Researcher: The target is a MIP18 family-like domain-containing protein from Bacteroidota.

Target sequence: MNTIFDLAQRITKVEHPYIKNSLTNLGIVTDIDLEDDLVQLEFVWPFPNIPIREELIASIENVVNDLGFKLSFTERIMTPQEKNEFLVLEKSGWKGKPKA

Starting nanobody: EVQLQASGGGLVQAGGSLRLSCAASRSIRNILVVGWYRQAPGKQRELVASILIYRSTDYPDSVKGRFAISRDNAENTVYLQMNSLKPEDTAVYYCNTVSLRGEEFWGQGTQVTVSS

Structure prediction before any mutation:
């Protein structure tokens, strides 16, 4: 019963902890495909050494596992154009950290 | 507030073919998936085809091999090619999208009637 459409609905609702936007709309999660019970996708990081990398991966893995699928992923760094688009979305949706 | 318009329905004899189109009233920039659903009177909506923007398609067994979904990325239009139509394919057909933001949009339906 878990289809490509169910996967799409769940994955696109995973939001960044600090940005009011989904990981898919931010371009952090892309190239999503499903073959049998294996979800394949790509994490695309705006910077090297993302401090919350494992948290972001876990947020997607939890959704994929809840649907009964396995996760396989690759990683890369955003191109300059991808990063520029990400920064616009980050600025407009920044949730803020607690005041300094 | 994007609207989707399904078109291309009509009356066709069993064994015939139809091609449905789903066009947005405005450009949809960040669609992740497009699906086609159908609903006959007194029945629940049934997904009959879906396509992820990257490549995978999916079909239930009832239409597999007869229906083919495709997307024209340049035109933001999705097609459903329906071949070897049967009277049980008679229904209102709807297209549906989920964006990269998780927004869901539904089109107006188009009637498909398959006579024996």

Modeller: All structures and effects on binding here are computed, judged from predicted interfaces rather than measured.

Researcher: The first candidate is E104N, numbering sequentially along each chain. What does it do?

Modeller: The binder's E104, in CDR3, hydrogen-bonds to target Q9. With asparagine the modelled interaction gets stronger, so this becomes the incumbent. The shorter, neutral side chain only grazes Q9, and the contacts don't explain the gain.

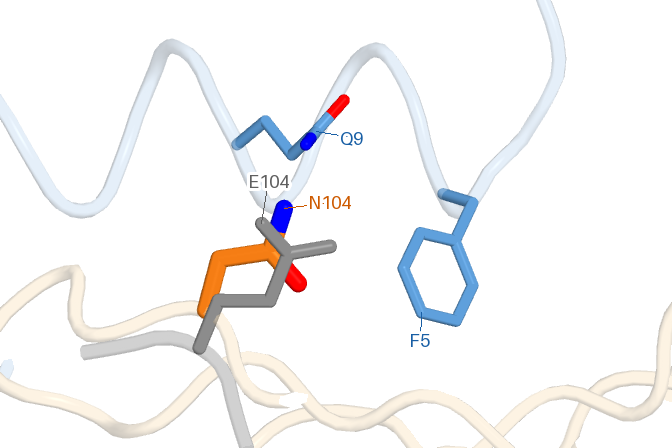
E104N near target F5 and Q9, with the old side chain gray, the new one orange and target residues blue. The close-ups each come from a single predicted structure, whose polar contacts are dashed; the text counts only contacts that most of the models share.

Researcher: What about V33M/Y54Q/S99T?

Modeller: V33 in CDR1 rests on target F5 and A8. Y54 in CDR2 lies along target T30, D31 and I32, hydrogen-bonding to T30, and S99 in CDR3 brushes target T12. The set is predicted to be harmful. Methionine also reaches target I4, but glutamine finds no steady partner, and the binder's N96 and V98 lose target F5 and Q9 respectively. The longer methionine may disturb neighbouring packing, though no substitution can be singled out.

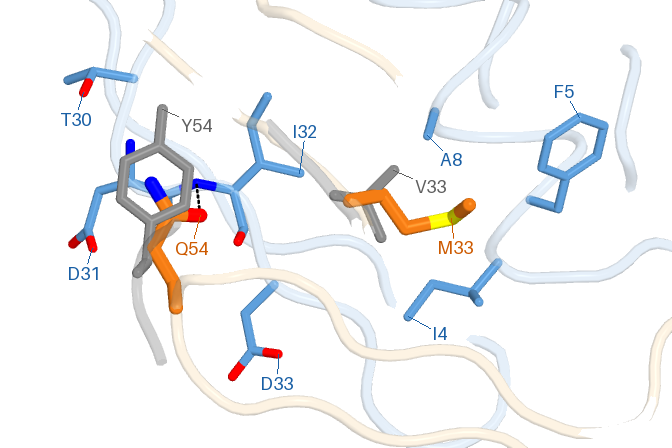
Y54Q and V33M with target I4, F5, A8 and T30 to D33.

Researcher: And D58E, which lengthens an acidic side chain in CDR2?

Modeller: In the incumbent, D58 only skims target I4. The modelled interaction gets weaker. Glutamate packs against target T3 and I4 and hydrogen-bonds to the I4 backbone, but the binder's Y54 loses its bond to target T30. The extra reach may gain local contact at the cost of shifting the loop.

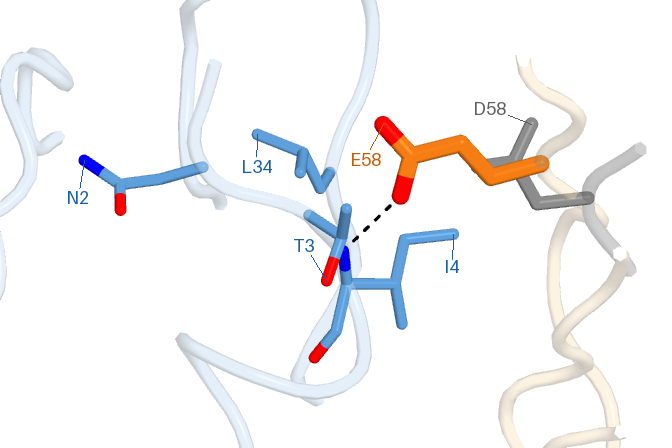
D58E beside target N2, T3, I4 and L34.

Researcher: How does Y54R/N96I/G102L fare?

Modeller: Y54 covers target T30 to I32. In CDR3, N96 sits against target F5, while G102 lightly touches target T12 and K13. The modelled interaction gets far weaker, and no reliable binding arrangement emerges. Leucine may crowd a spot suited to glycine, but either other substitution could be responsible.

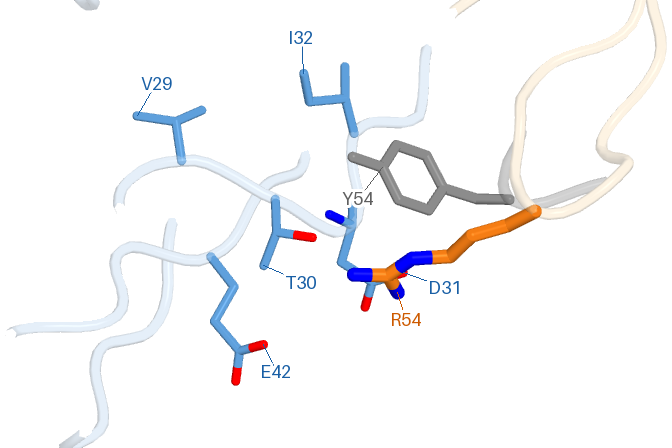
Y54R laid onto the earlier design's pose, with target V29 to I32 and E42.

Researcher: What happens with V33A/V98I?

Modeller: Both valines face the same target helix, V33 at F5 and A8, and V98, in CDR3, at F5, Q9 and T12. The pair is predicted to be helpful and is carried forward. Alanine keeps only F5, while isoleucine adds A8. The binder's S50 gains target I4 and F5, and L52 gains target D33, although Y54 loses its hold. Redistributing nonpolar bulk plausibly lets the helix seat better.

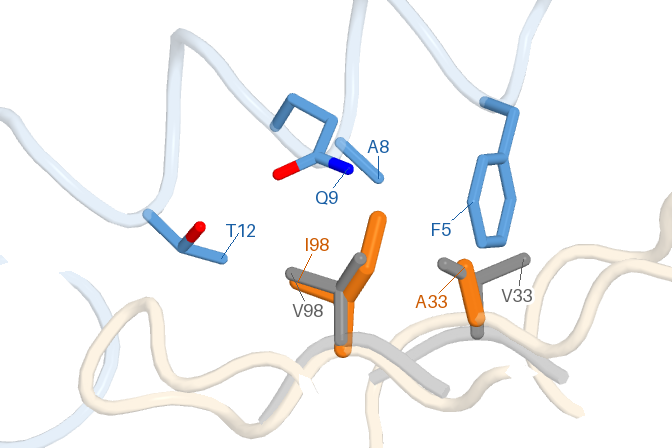
V98I and V33A against target F5, A8, Q9 and T12.

Researcher: Where does Y54G/S99D/E103R lead?

Modeller: Y54 now has no steady target contact, nor does E103 in CDR3, and S99 just brushes target T12. The modelled interaction strengthens, giving a new incumbent. The new residues touch no more than the old ones, but the binder's R55 now packs against target D31. Glycine might free CDR2 to settle there, though that is an inference from a combined change.

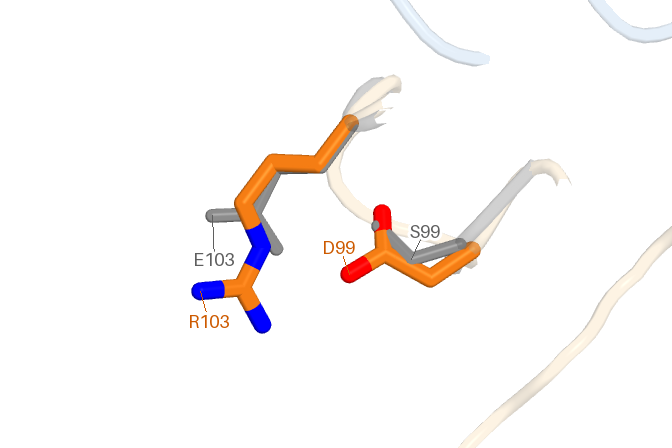
S99D and E103R, with no target residue close enough to be drawn.

Researcher: What of A33L/L100I?

Modeller: A33 touches target F5. L100, in CDR3, lies against target T24 and N25, and its backbone hydrogen-bonds to target S22, T24 and the N25 backbone. These substitutions are predicted to be very harmful, leaving the binder's placement uncertain. Leucine may overfill position 33, echoing the methionine candidate, or isoleucine's branch near the main chain may disturb those hydrogen bonds.

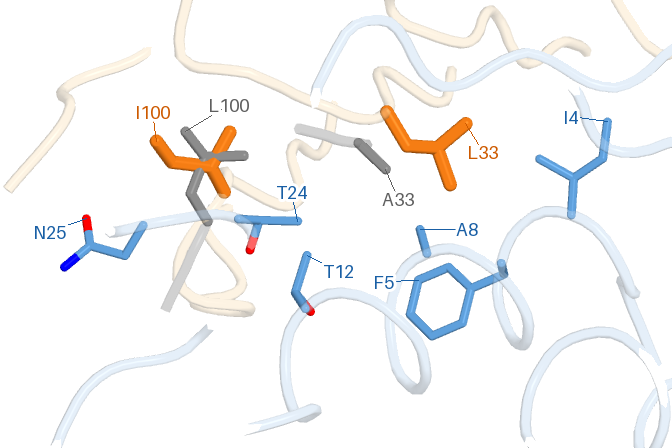
L100I and A33L with target I4, F5, A8, T12, T24 and N25.

Researcher: Does R101V change anything?

Modeller: R101 in CDR3 leans on target N25. With valine alone, the modelled interaction gets much weaker. The N25 contact survives, but over in CDR2, S56 loses its backbone hydrogen bond to target D33. Arginine's length or charge may help orient the whole binder, although the local contacts don't account for so large a drop.

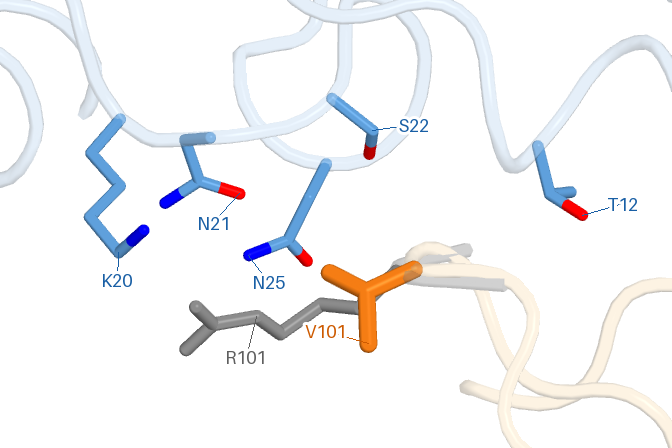
R101V near target T12, K20, N21, S22 and N25.

Researcher: How about I51V/D99Q?

Modeller: Both are peripheral, with I51 in CDR2 grazing target I4 and D99 grazing target T12. The prediction is strongly harmful, with no dependable docked structure. Such faint contacts don't explain that. One of these residues may support the shape of its loop.

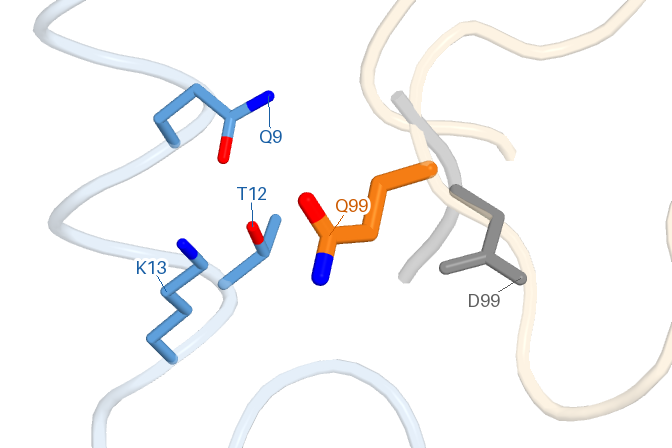
D99Q near target Q9, T12 and K13.

Researcher: What does V34N/R55K do?

Modeller: V34 in CDR1 hardly touches target F5. R55 lies against target D31 and D33, forming a salt bridge with D31. The pair is predicted to be harmless but no better, so the incumbent stays. Asparagine remains marginal, and lysine keeps the salt bridge and the D33 contact, as expected when a positive charge is preserved beside acidic residues.

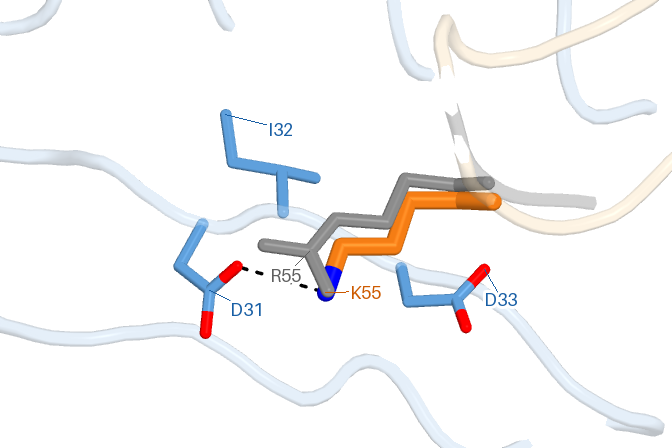
R55K facing target D31, I32 and D33.

Researcher: And R55K/N104E?

Modeller: R55 has that bridge to target D31, and N104 now hydrogen-bonds to target Q9. The modelled interaction gets stronger, and both substitutions join the incumbent. Lysine keeps arginine's contacts. The restored glutamate bonds to and packs against Q9, and forms a salt bridge with target K13 that it lacked in the starting design. That pairing could explain why glutamate suits this background, but its contribution isn't isolated.

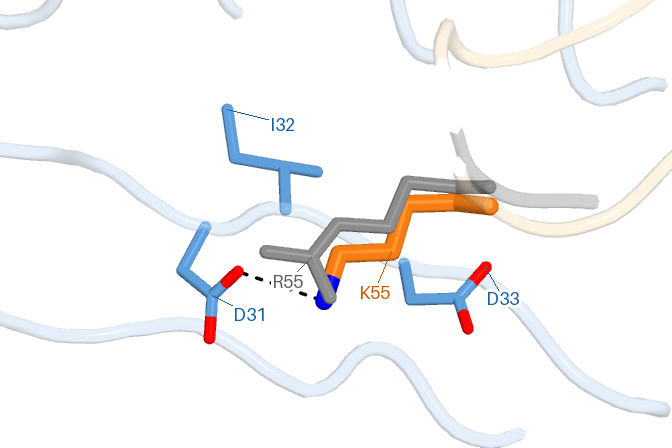
R55K alongside target D31, I32 and D33.

Researcher: What comes of S56I/D99N?

Modeller: S56 in CDR2 hydrogen-bonds to target D33 through both backbone and side chain, and also to the backbone of target L34. D99 skims target T12. The modelled interaction weakens sharply, and the complex can't be placed with confidence. Isoleucine has no hydroxyl to bond with that strand, a plausible cause, though losing the charge at 99 may also matter.

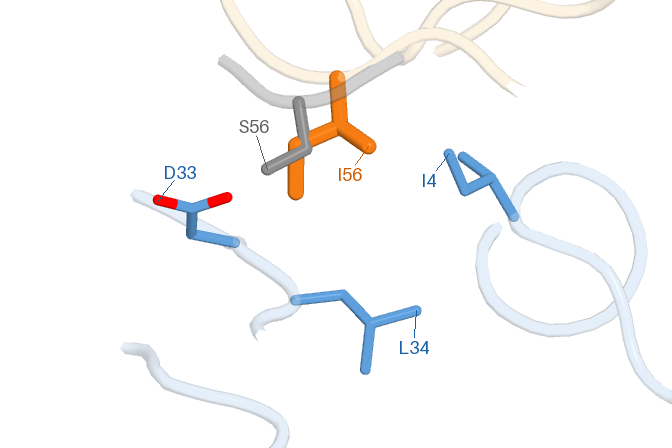
S56I beside target I4, D33 and L34.

Researcher: Suppose K55R goes in by itself?

Modeller: K55 packs against target D31 and D33 and pairs its charge with D31. Returning to arginine is predicted to be harmful. It makes the same contacts, but the binder's S50 loses target I4. This isolates a preference for lysine in this background, perhaps because its smaller tip lets CDR2 sit closer.

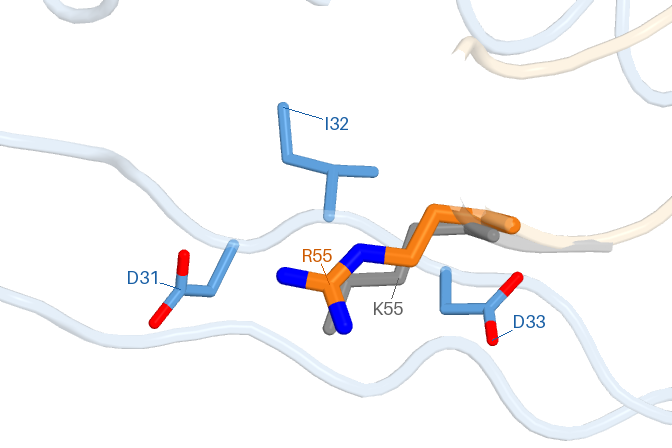
K55R next to target D31, I32 and D33.

Researcher: How does K55W/I98N turn out?

Modeller: K55 supplies the bridge to target D31, and I98 spans target F5, A8, Q9 and T12. The modelled interaction becomes far weaker, with no trustworthy arrangement to inspect. Tryptophan removes the charge facing the acidic strand, and asparagine puts a polar group into a largely nonpolar contact. Either could be costly.

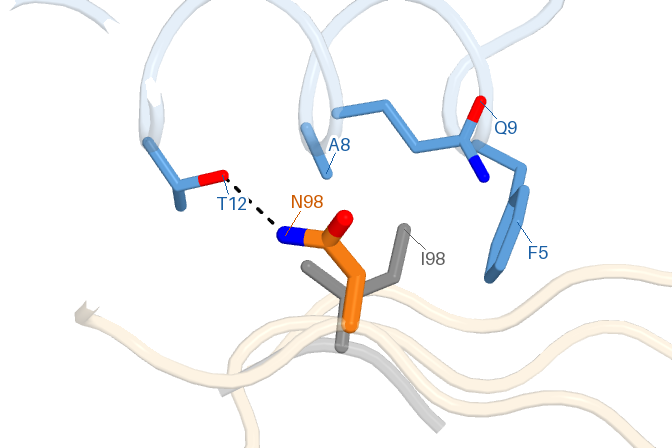
I98N against target F5, A8, Q9 and T12.

Researcher: And I98V/D99E at the same helix?

Modeller: I98 covers that face from target F5 to T12, with D99 at its fringe. The modelled interaction is essentially unchanged, and the incumbent stands. Valine reaches the same target residues, and glutamate still only brushes T12. Keeping a branched nonpolar residue beside an acidic one seems sufficient here.

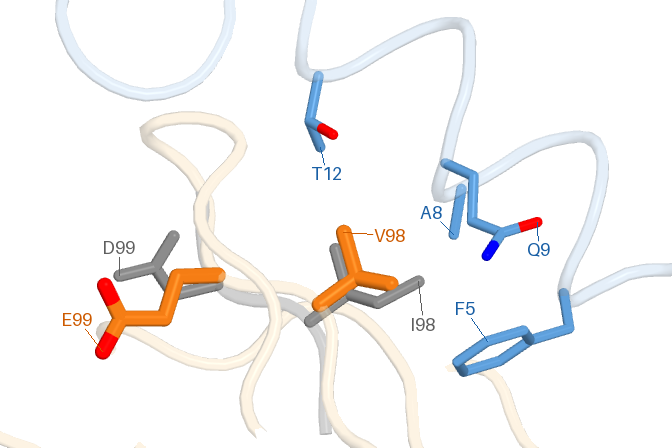
I98V and D99E with target F5, A8, Q9 and T12.

Researcher: What is the effect of L32I/N96A?

Modeller: The binder's L32, in CDR1, nestles against target A8, T12 and I32, and N96 meets target F5. The pair is predicted to be harmless, without a gain, and isn't kept. Isoleucine retains only T12, and alanine scarcely reaches F5. The binder's A33 also loses F5, but framework L47 picks it up, which may compensate.

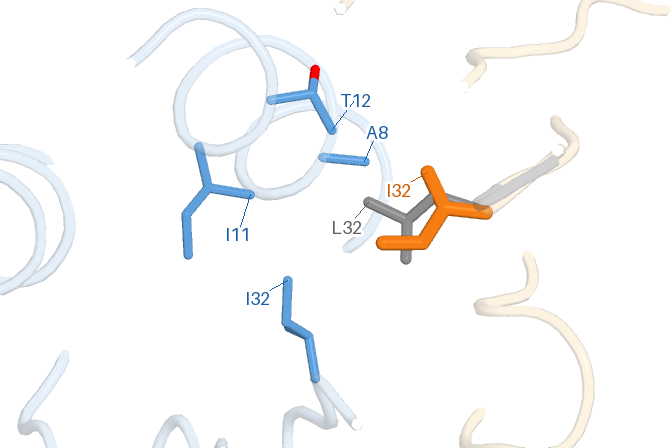
L32I near target A8, I11, T12 and I32.

Researcher: What about S50F/D58N/G102Q?

Modeller: S50 in CDR2 fits against target I4 and F5, D58 rests on I4, and G102 grazes target T12 and K13. Together the substitutions are predicted to be severely harmful, and no convincing complex forms. Phenylalanine may be too large for serine's space. Both candidates replacing G102 fare badly, but each carries other substitutions.

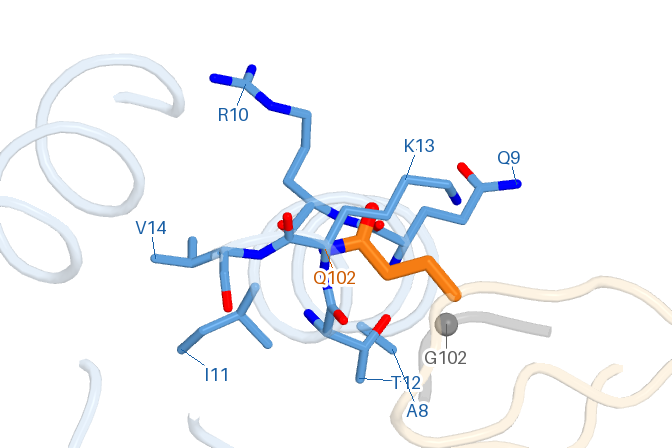
G102Q laid onto the earlier design's pose, with target A8 to V14.

Researcher: How does S50G/S56R compare?

Modeller: S50 contacts target I4 and F5, and S56 hydrogen-bonds along target D33 and L34. The modelled interaction gets weaker. Arginine forms salt bridges with target D33 and E35, packs on L34 and E35 and keeps the L34 backbone bond, while the binder's L47 gains F5. However, the backbone bond to D33 disappears and glycine hardly reaches I4. The added charge pairs apparently don't repay the lost close fit.

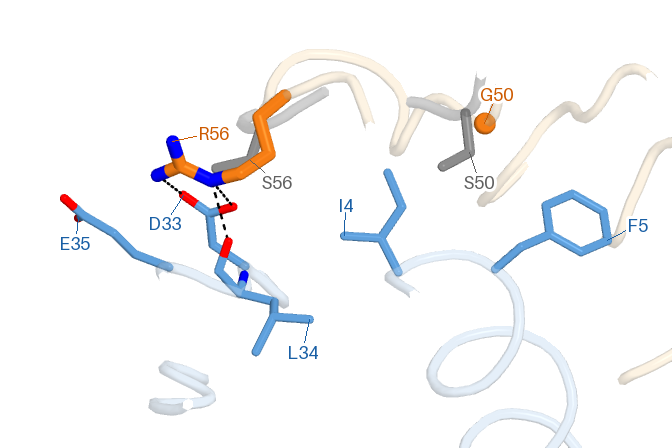
S56R and S50G with target I4, F5 and D33 to E35.

Researcher: And L52I?

Modeller: L52 in CDR2 sits between target I4 and D33. The modelled interaction stays about level, so the incumbent remains. Isoleucine keeps both contacts and adds target I32, while the binder's L32 loses that same residue and S50 loses I4. It looks like an even trade of packing.

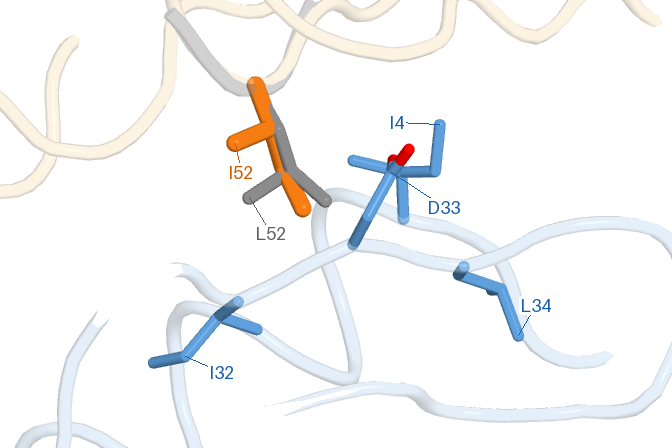
L52I among target I4, I32, D33 and L34.

Researcher: Which design is best overall?

Modeller: The incumbent, carrying V33A/Y54G/R55K/V98I/S99D/E103R, with position 104 back at glutamate. Its interface is confidently modelled, and it is predicted to bind far better than the start.

Final sequence: EVQLQASGGGLVQAGGSLRLSCAASRSIRNILAVGWYRQAPGKQRELVASILIGKSTDYPDSVKGRFAISRDNAENTVYLQMNSLKPEDTAVYYCNTIDLRGREFWGQGTQVTVSS

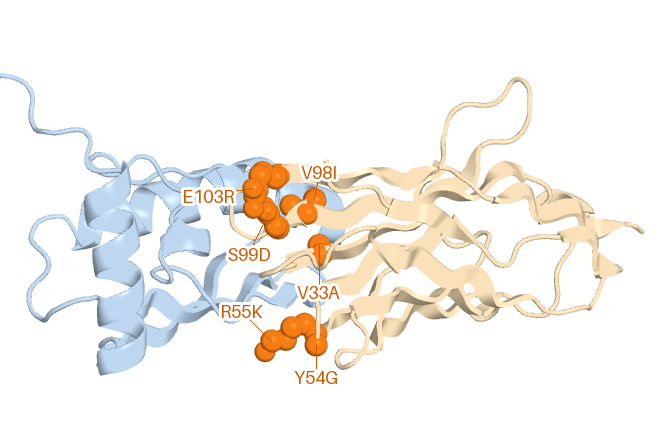
The whole final complex, with the target pale blue, the binder pale orange and side chains that differ from the start as orange spheres.

Researcher: What does this target want from a binder?

Modeller: The predictions favor a close fit around the target helix bearing I4, F5, A8 and T12. On the binder, that means small residues at 33 and 50, and leucine or a similar branched nonpolar residue at 32, 52 and 98, with framework Y37 also meeting F5.

Polar contacts surround that core. The favored arrangement has the binder's K55 pairing with target D31, S56 hydrogen-bonding to target D33 and L34, and E104 meeting target Q9 and K13. The binder's L100 backbone holds the target's S22 to N25 stretch, with R101 beside it.

The clearest things to avoid, from single substitutions, are valine at 101, glutamate at 58 and, in the final background, arginine at 55. Combined changes suggest, less firmly, avoiding bulk at 33, 50, 56 and 102, a polar residue at 98, and loss of charge at 55 or 99. Extra contacts at one position are a poor guide when they loosen the modelled fit elsewhere.